# Reading a minibinder interface on a Knr4/Smi1-like protein

The target is a Knr4/Smi1-like domain-containing protein from Hyphomicrobiales, and the sequence here may cover just one domain. The binder is a 93-residue minibinder. All structures and binding effects below come from computation, not from experiments.

Target: MPNQLEPVLALKRIDTWVARHHPDRLPFVRPGADCGTIQRVEAKFGRRLPPDIRRLYAAHDGQPAGSPALYLNQRWLPLDLVLIAWEDLCLRYGGEVYPSRGDGRQFLGTMVWSPNWLPLFGSPRGDHYCIDLRPELTNGYGQIIWFLYDEADRPVVAQSIAELLSRIANGVSTGRWALDDGYDGLSD

Starting binder: MRRPAPFDLEELEEELERYLEEIERLARSSNDRAFSRRVLRHIDSLVEYAEIIFRRLEDGYLSEEEAAEYFEVLLRSLEAAREEVEFRFRRRR

The target's site includes a helical stretch from D80 to R92, where greasy L81, L83, I84 and L91 mix with acidic D80, E87 and D88. Nearby are helical T37, R40 and K44, and loop residues R30, P64, A65, R75 and P78. The binder meets this surface with helices 2 and 3. Each candidate is made from the best design so far, the current lead, and compared with it.

## 1. R56->M

Q: What does R56->M do in the binder's helix 2?

A: It is predicted to weaken binding and is dropped. R56 forms a salt bridge with target D34 and a hydrogen bond with T37, despite the nearby positive charge of R40. Methionine can replace neither bond, and it rests against target P78 and L81 in a different binding pose. The polar contacts probably help position the binder.

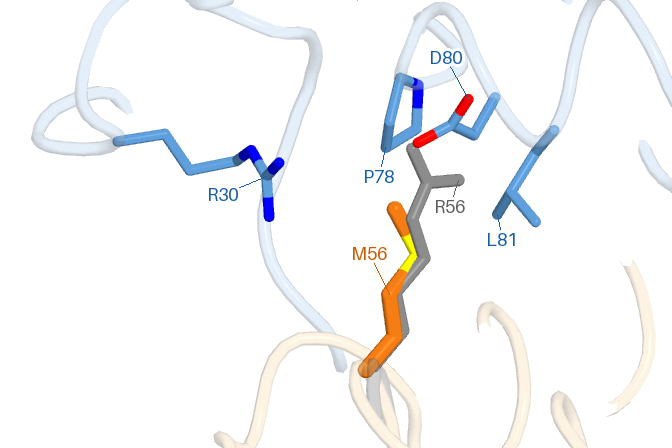
R56->M near target R30, P78, D80 and L81, with the old binder overlaid on the new pose; close-ups show old side chains in gray, new ones in orange and target residues in blue. Here and below, any dashes link polar atoms that lie close in one sampled model; a bond that most other predictions lack is treated as absent in the text.

## 2. I52->Q

Q: How does I52->Q, also in helix 2, fare?

A: The candidate ranks better and becomes the current lead. Both side chains lie against target R40, so the contacts alone do not explain the gain. Plausibly, a polar amide suits arginine's charged tip better than a branched hydrocarbon does.

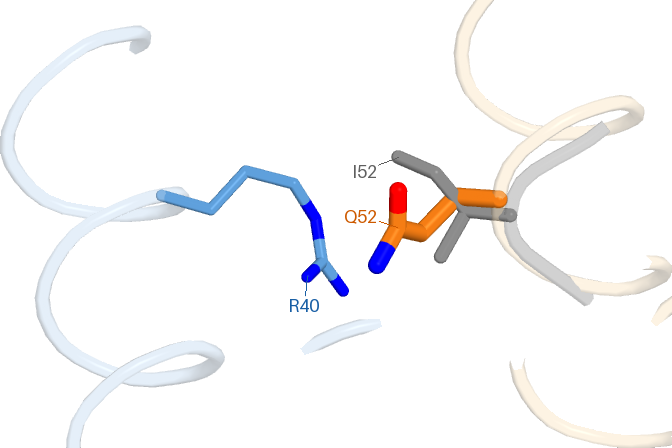
I52->Q beside target R40.

## 3. R2->V, L74->M, S77->V and R88->V

Q: What happens when R2->V, in a loop, joins L74->M, S77->V and R88->V in helix 3?

A: The predicted effect is strongly negative, so none is kept. M74 meets target I84 more fully than leucine does. However, V77 trades serine's hydrogen bond to target D88 for simple contact, V88 loses arginine's bond to the target's R92 backbone, and V2 gives up a faint touch on G66. The binder moves, and its R56 lets go of target T37. Lost polar contacts may matter, but no single mutation can be blamed.

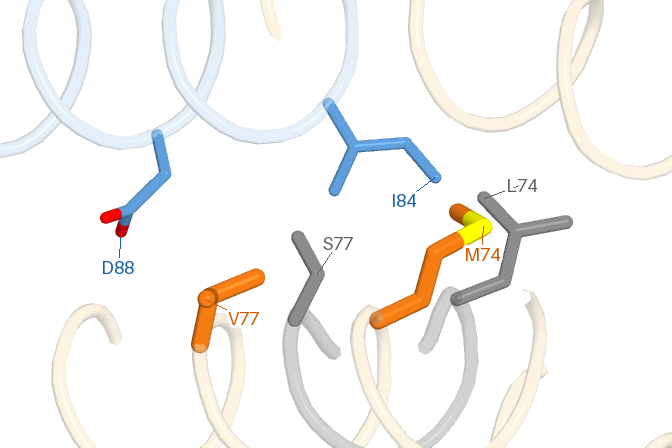
S77->V and L74->M with target I84 and D88.

## 4. E66->D

Q: What comes of shortening an acid in helix 3 with E66->D?

A: The result is a poorer predicted binder, and the lead stands. D66 keeps the salt bridge to target R30, adding contact with P64 and a hydrogen bond to the A65 backbone. Binder E65 also gains contact with target A65, and binder Y70 bonds to R30, while binder R88 loses its bond to the R92 backbone. These mostly favorable-looking changes do not explain the decline.

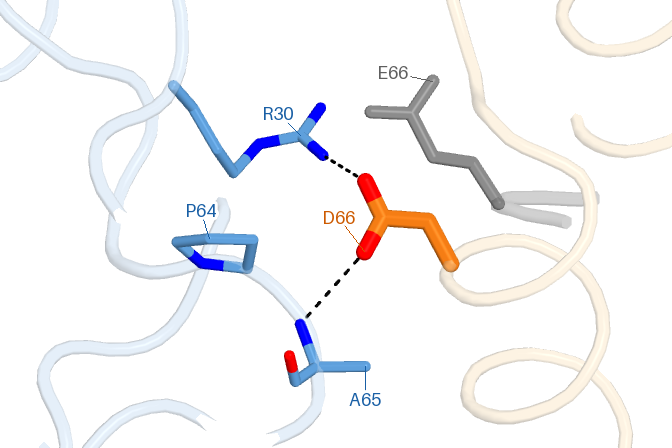
E66->D with target R30, P64 and A65.

## 5. R2->I, V73->M, L74->D and S77->D

Q: How do the loop mutation R2->I and helix 3's V73->M, L74->D and S77->D fare together?

A: This candidate ranks far worse and is discarded. It has no reliable placement, so its contacts are unknown. In the lead, R2 grazes target G66, V73 rests on L81 and I84, L74 brushes I84, and S77 bonds to D88. New acids beside greasy I84 and acidic D88 look unfavorable, though their effects are not isolated.

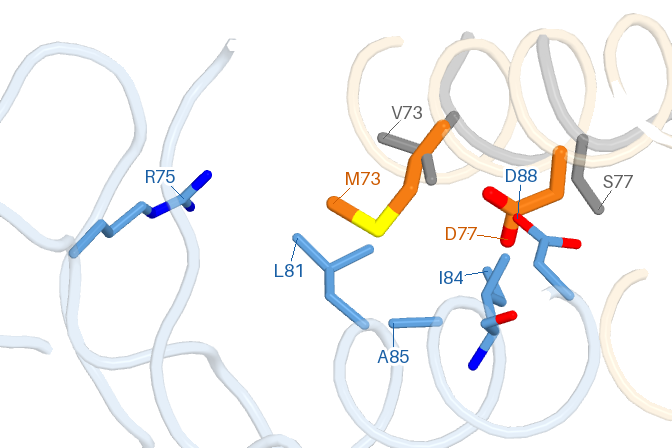
S77->D and V73->M, overlaid on the earlier pose, with target R75, L81, I84, A85 and D88.

## 6. E84->R

Q: What does reversing a charge in helix 3 with E84->R do?

A: It is predicted to weaken binding greatly and is not kept. Binder E84 only grazes target R92. Arginine lies against R92, bonds to its backbone and forms a salt bridge with E96, while binder S77 gains contact with target D88. But hydrogen bonds from binder S45 to target K44 and from binder R88 to the R92 backbone disappear. Perhaps the larger, positive residue disturbs more than its new contacts repay.

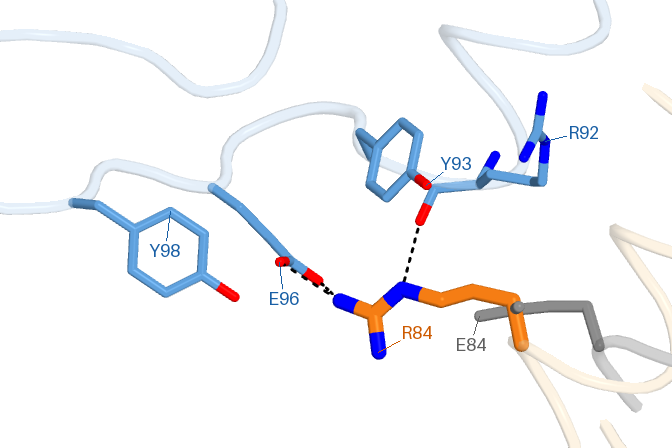
E84->R with target R92, Y93, E96 and Y98.

## 7. M1->F, R56->K, E66->D and S77->A

Q: What is the combined effect of M1->F at the chain's start, R56->K in helix 2, and E66->D and S77->A in helix 3?

A: The set is predicted to be beneficial, and all four mutations enter the current lead. K56 keeps the hydrogen bond to target T37 and remains near R40, but its salt bridge is with D80 instead of D34. D66 again holds target R30 and adds P64 and the A65 backbone. A77 gives up the bond to target D88, just brushing it and I84, and neither residue at position 1 holds the target consistently. Elsewhere, binder S45 settles against target E87 and binder R88 loses its bond to R92.

No mutation can take sole credit. E66->D alone ranks worse, so it either depends on its companions or is carried by them.

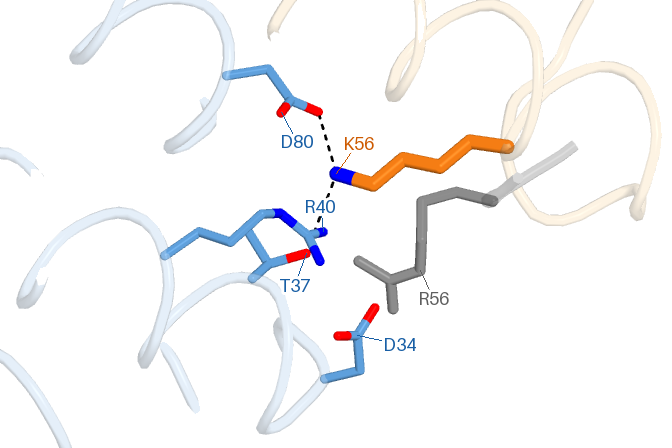
R56->K with target D34, T37, R40 and D80.

## 8. E84->Y

Q: How does an aromatic ring in helix 3, E84->Y, perform?

A: It makes a much poorer predicted binder and is rejected. Glutamate's light touch on target R92 gives way to a complex too uncertain to interpret. As with arginine, extra bulk or loss of the negative charge could be responsible.

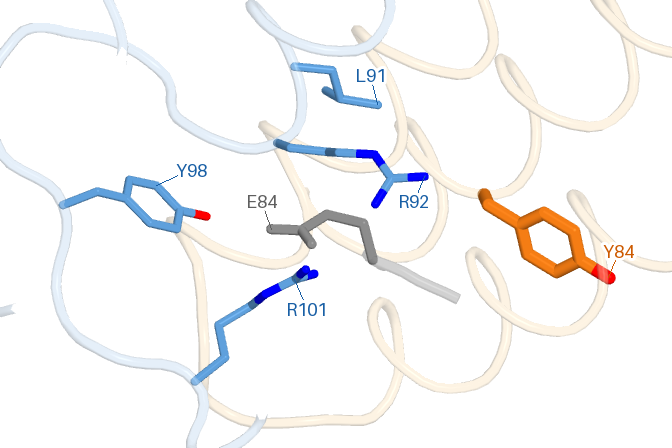
E84->Y, overlaid on the earlier pose, with target L91, R92, Y98 and R101.

## 9. Q52->V

Q: What follows from Q52->V in helix 2?

A: The predicted effect is negative, and glutamine stays. In the current lead, Q52 both touches and hydrogen-bonds to target R40, whereas valine only touches it. Binder R38 gains contact with target G94, H42 rearranges around target E87 and C90, and V73 leaves target I84. With isoleucine and valine both behind glutamine, a polar partner for R40 seems preferred.

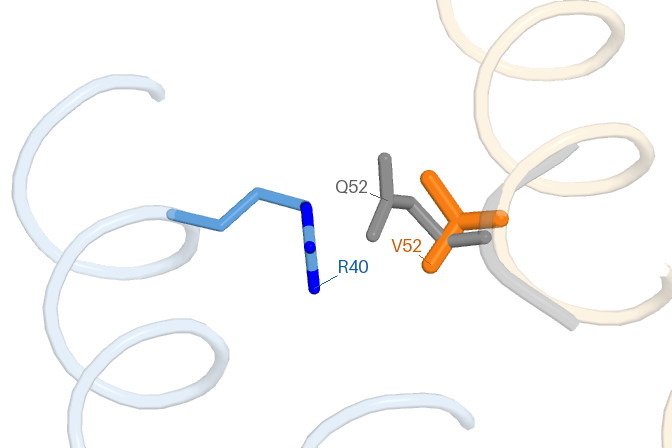
Q52->V beside target R40.

## 10. R38->G, V39->T, H42->Q and D66->S

Q: What do R38->G, V39->T and H42->Q in helix 2 do alongside D66->S in helix 3?

A: They are predicted to be strongly deleterious and are set aside. No dependable binding pose emerges. In the lead, R38 bonds to the target's L91 backbone, V39 skims L91, H42 engages E87 and L91, and D66 pairs with R30. The set alters anchors in both helices, and glycine can destabilize a helix, so several causes are possible.

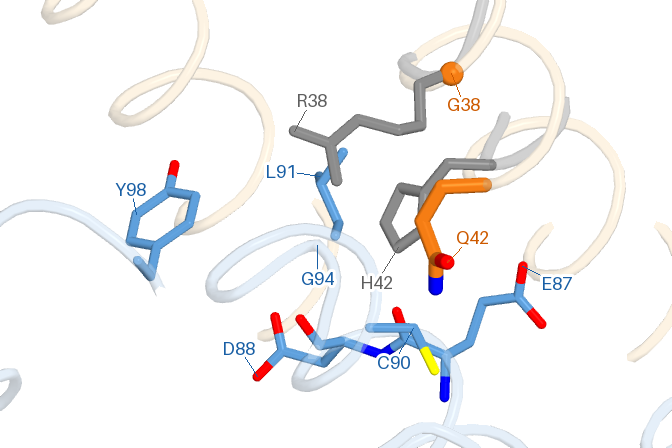
H42->Q and R38->G, overlaid on the earlier pose, with target E87, D88, C90, L91, G94 and Y98.

## 11. E84->R

Q: How does E84->R in helix 3 fare in the updated lead?

A: Again it ranks far worse, and glutamate remains. This time the binder cannot be placed with any certainty. Although E84 has only marginal contact with target R92, the repeated result suggests that its size or charge matters beside that arginine.

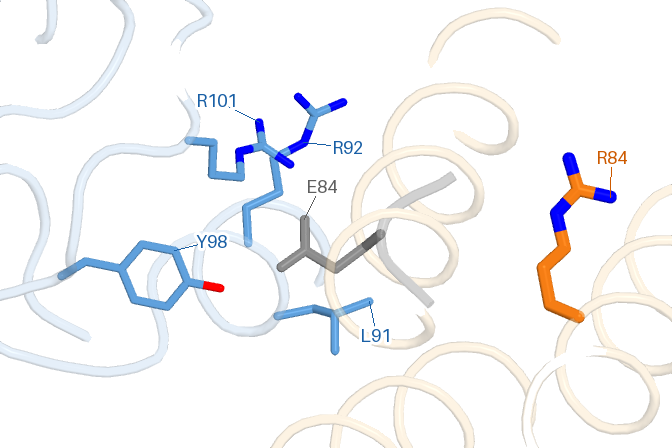
E84->R, overlaid on the earlier pose, with target L91, R92, Y98 and R101.

## 12. K56->E

Q: What does the charge reversal K56->E do in helix 2?

A: Predicted binding weakens sharply, so lysine is retained. Glutamate loses the links to target T37 and D80 and merely grazes R30. As the binder shifts, its F35 meets target L91 and its H42 reaches target I84 and bonds to E87. Meanwhile, binder R38 and H42 release L91, and S45 loses close contact with E87. As with methionine, removing the positive charge moves the binder, and repulsion from D80 may add to the cost.

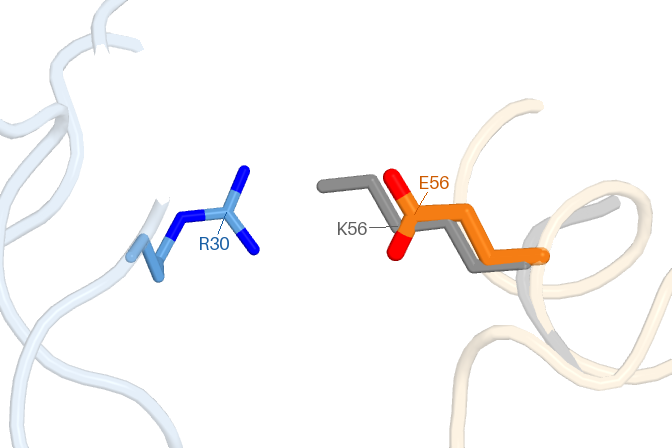
K56->E with target R30, the old binder overlaid on the new pose.

## 13. R38->H

Q: How does R38->H in helix 2 compare?

A: This candidate ranks much worse and is not carried forward. Histidine rests against target L91 but lacks arginine's hydrogen bond to its backbone. Along the helix, binder S45, Y49 and Q52 lose interactions with target E87, K44 and R40, respectively. Arginine's long reach may help seat the whole helix.

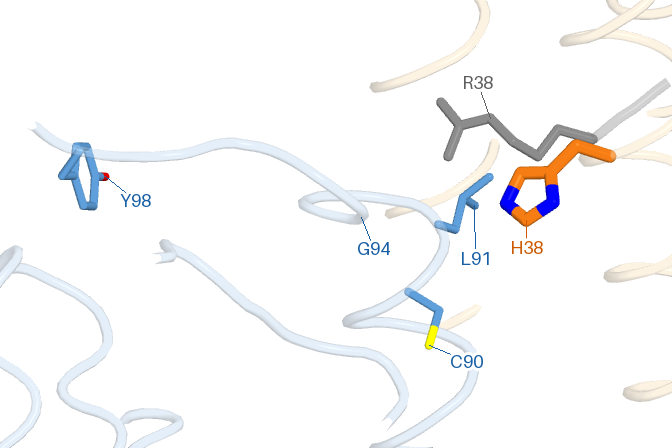
R38->H with target C90, L91, G94 and Y98.

## 14. I53->V, K56->Y, E69->W and Y70->F

Q: What results from I53->V and K56->Y in helix 2, plus E69->W and Y70->F in helix 3?

A: The predicted effect is severely negative, and the lead is unchanged. The modelled complex is too uncertain to show new contacts. In the lead, I53 brushes target I84, K56 engages T37 and D80, E69 meets A65 and pairs with R75, and Y70 covers P78, D80 and L81. The aromatic replacements for K56 and E69 cannot form salt bridges, a plausible but unisolated cause.

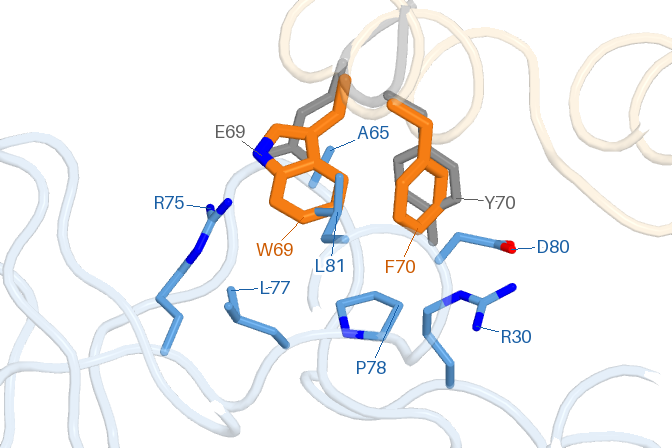
E69->W and Y70->F, overlaid on the earlier pose, with target R30, A65, R75, L77, P78, D80 and L81.

## 15. D66->Y

Q: What is the effect of D66->Y in helix 3?

A: It is predicted to be highly deleterious, so aspartate stays. D66 fits against target P64 while bonding to R30 and the A65 backbone. The tyrosine variant has no trustworthy pose, probably because a large, uncharged ring suits this polar spot poorly.

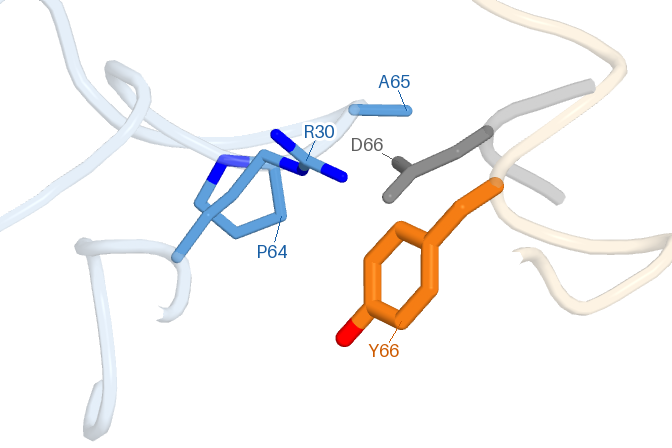
D66->Y, overlaid on the earlier pose, with target R30, P64 and A65.

## 16. E48->D

Q: How does shortening an acid in helix 2 with E48->D turn out?

A: It ranks worse and is left out. Both acids form a salt bridge with target K44, so the contacts offer no explanation. Aspartate's shorter reach or lower preference for helices may be the reason.

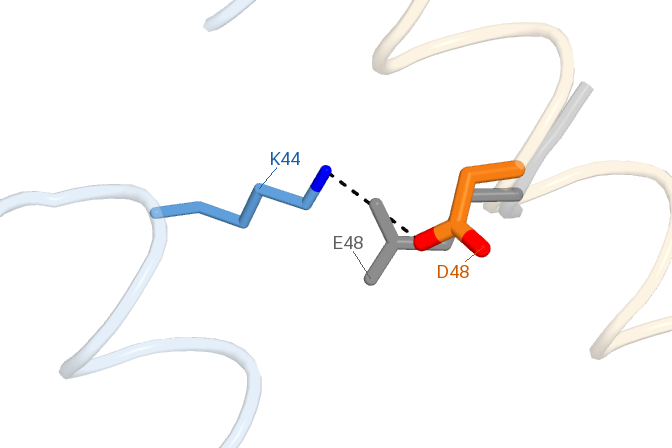
E48->D beside target K44.

## The final design

Candidate 7 is the best overall, carrying M1->F, I52->Q, R56->K, E66->D and S77->A. It ranks far better than the starting binder, and its interface is predicted with confidence.

Final binder: FRRPAPFDLEELEEELERYLEEIERLARSSNDRAFSRRVLRHIDSLVEYAEQIFRKLEDGYLSEEDAAEYFEVLLRALEAAREEVEFRFRRRR

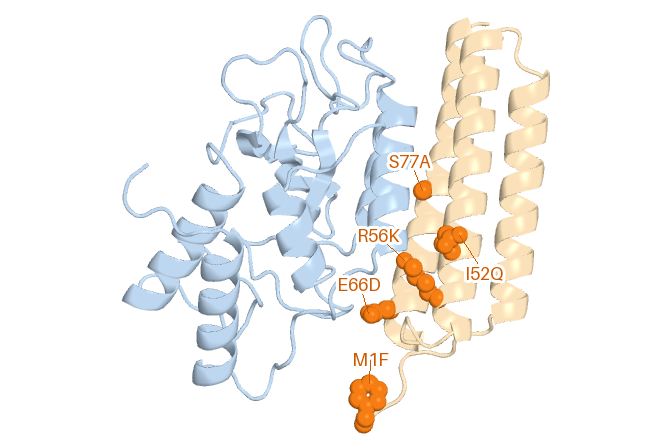
The final complex, with the target in pale blue, the binder in pale orange and side chains that differ from the start as orange spheres.

## What this target wants

The predictions favor a greasy center surrounded by matched polar contacts. Binder Y49, Y70, V73 and L74 cover the target's P78, L81, L83 and I84, while binder H42 and S45 engage target E87. These roles come mainly from the modelled structure, as none of these residues is changed alone.

Around that center, the predictions favor arginine at binder position 38 for the target's L91 backbone, glutamate at 48 for K44, glutamine at 52 for R40, and a positive residue at 56 for T37 and a nearby aspartate. An acid at 66 pairs with target R30, and binder E69 does the same with R75.

They disfavor greasy residues at 52, a neutral or negative side chain at 56, tyrosine at 66, and arginine or tyrosine in place of binder E84. Extra contacts alone do not guarantee stronger predicted binding, and even a residue that scarcely reaches the target can be costly to replace.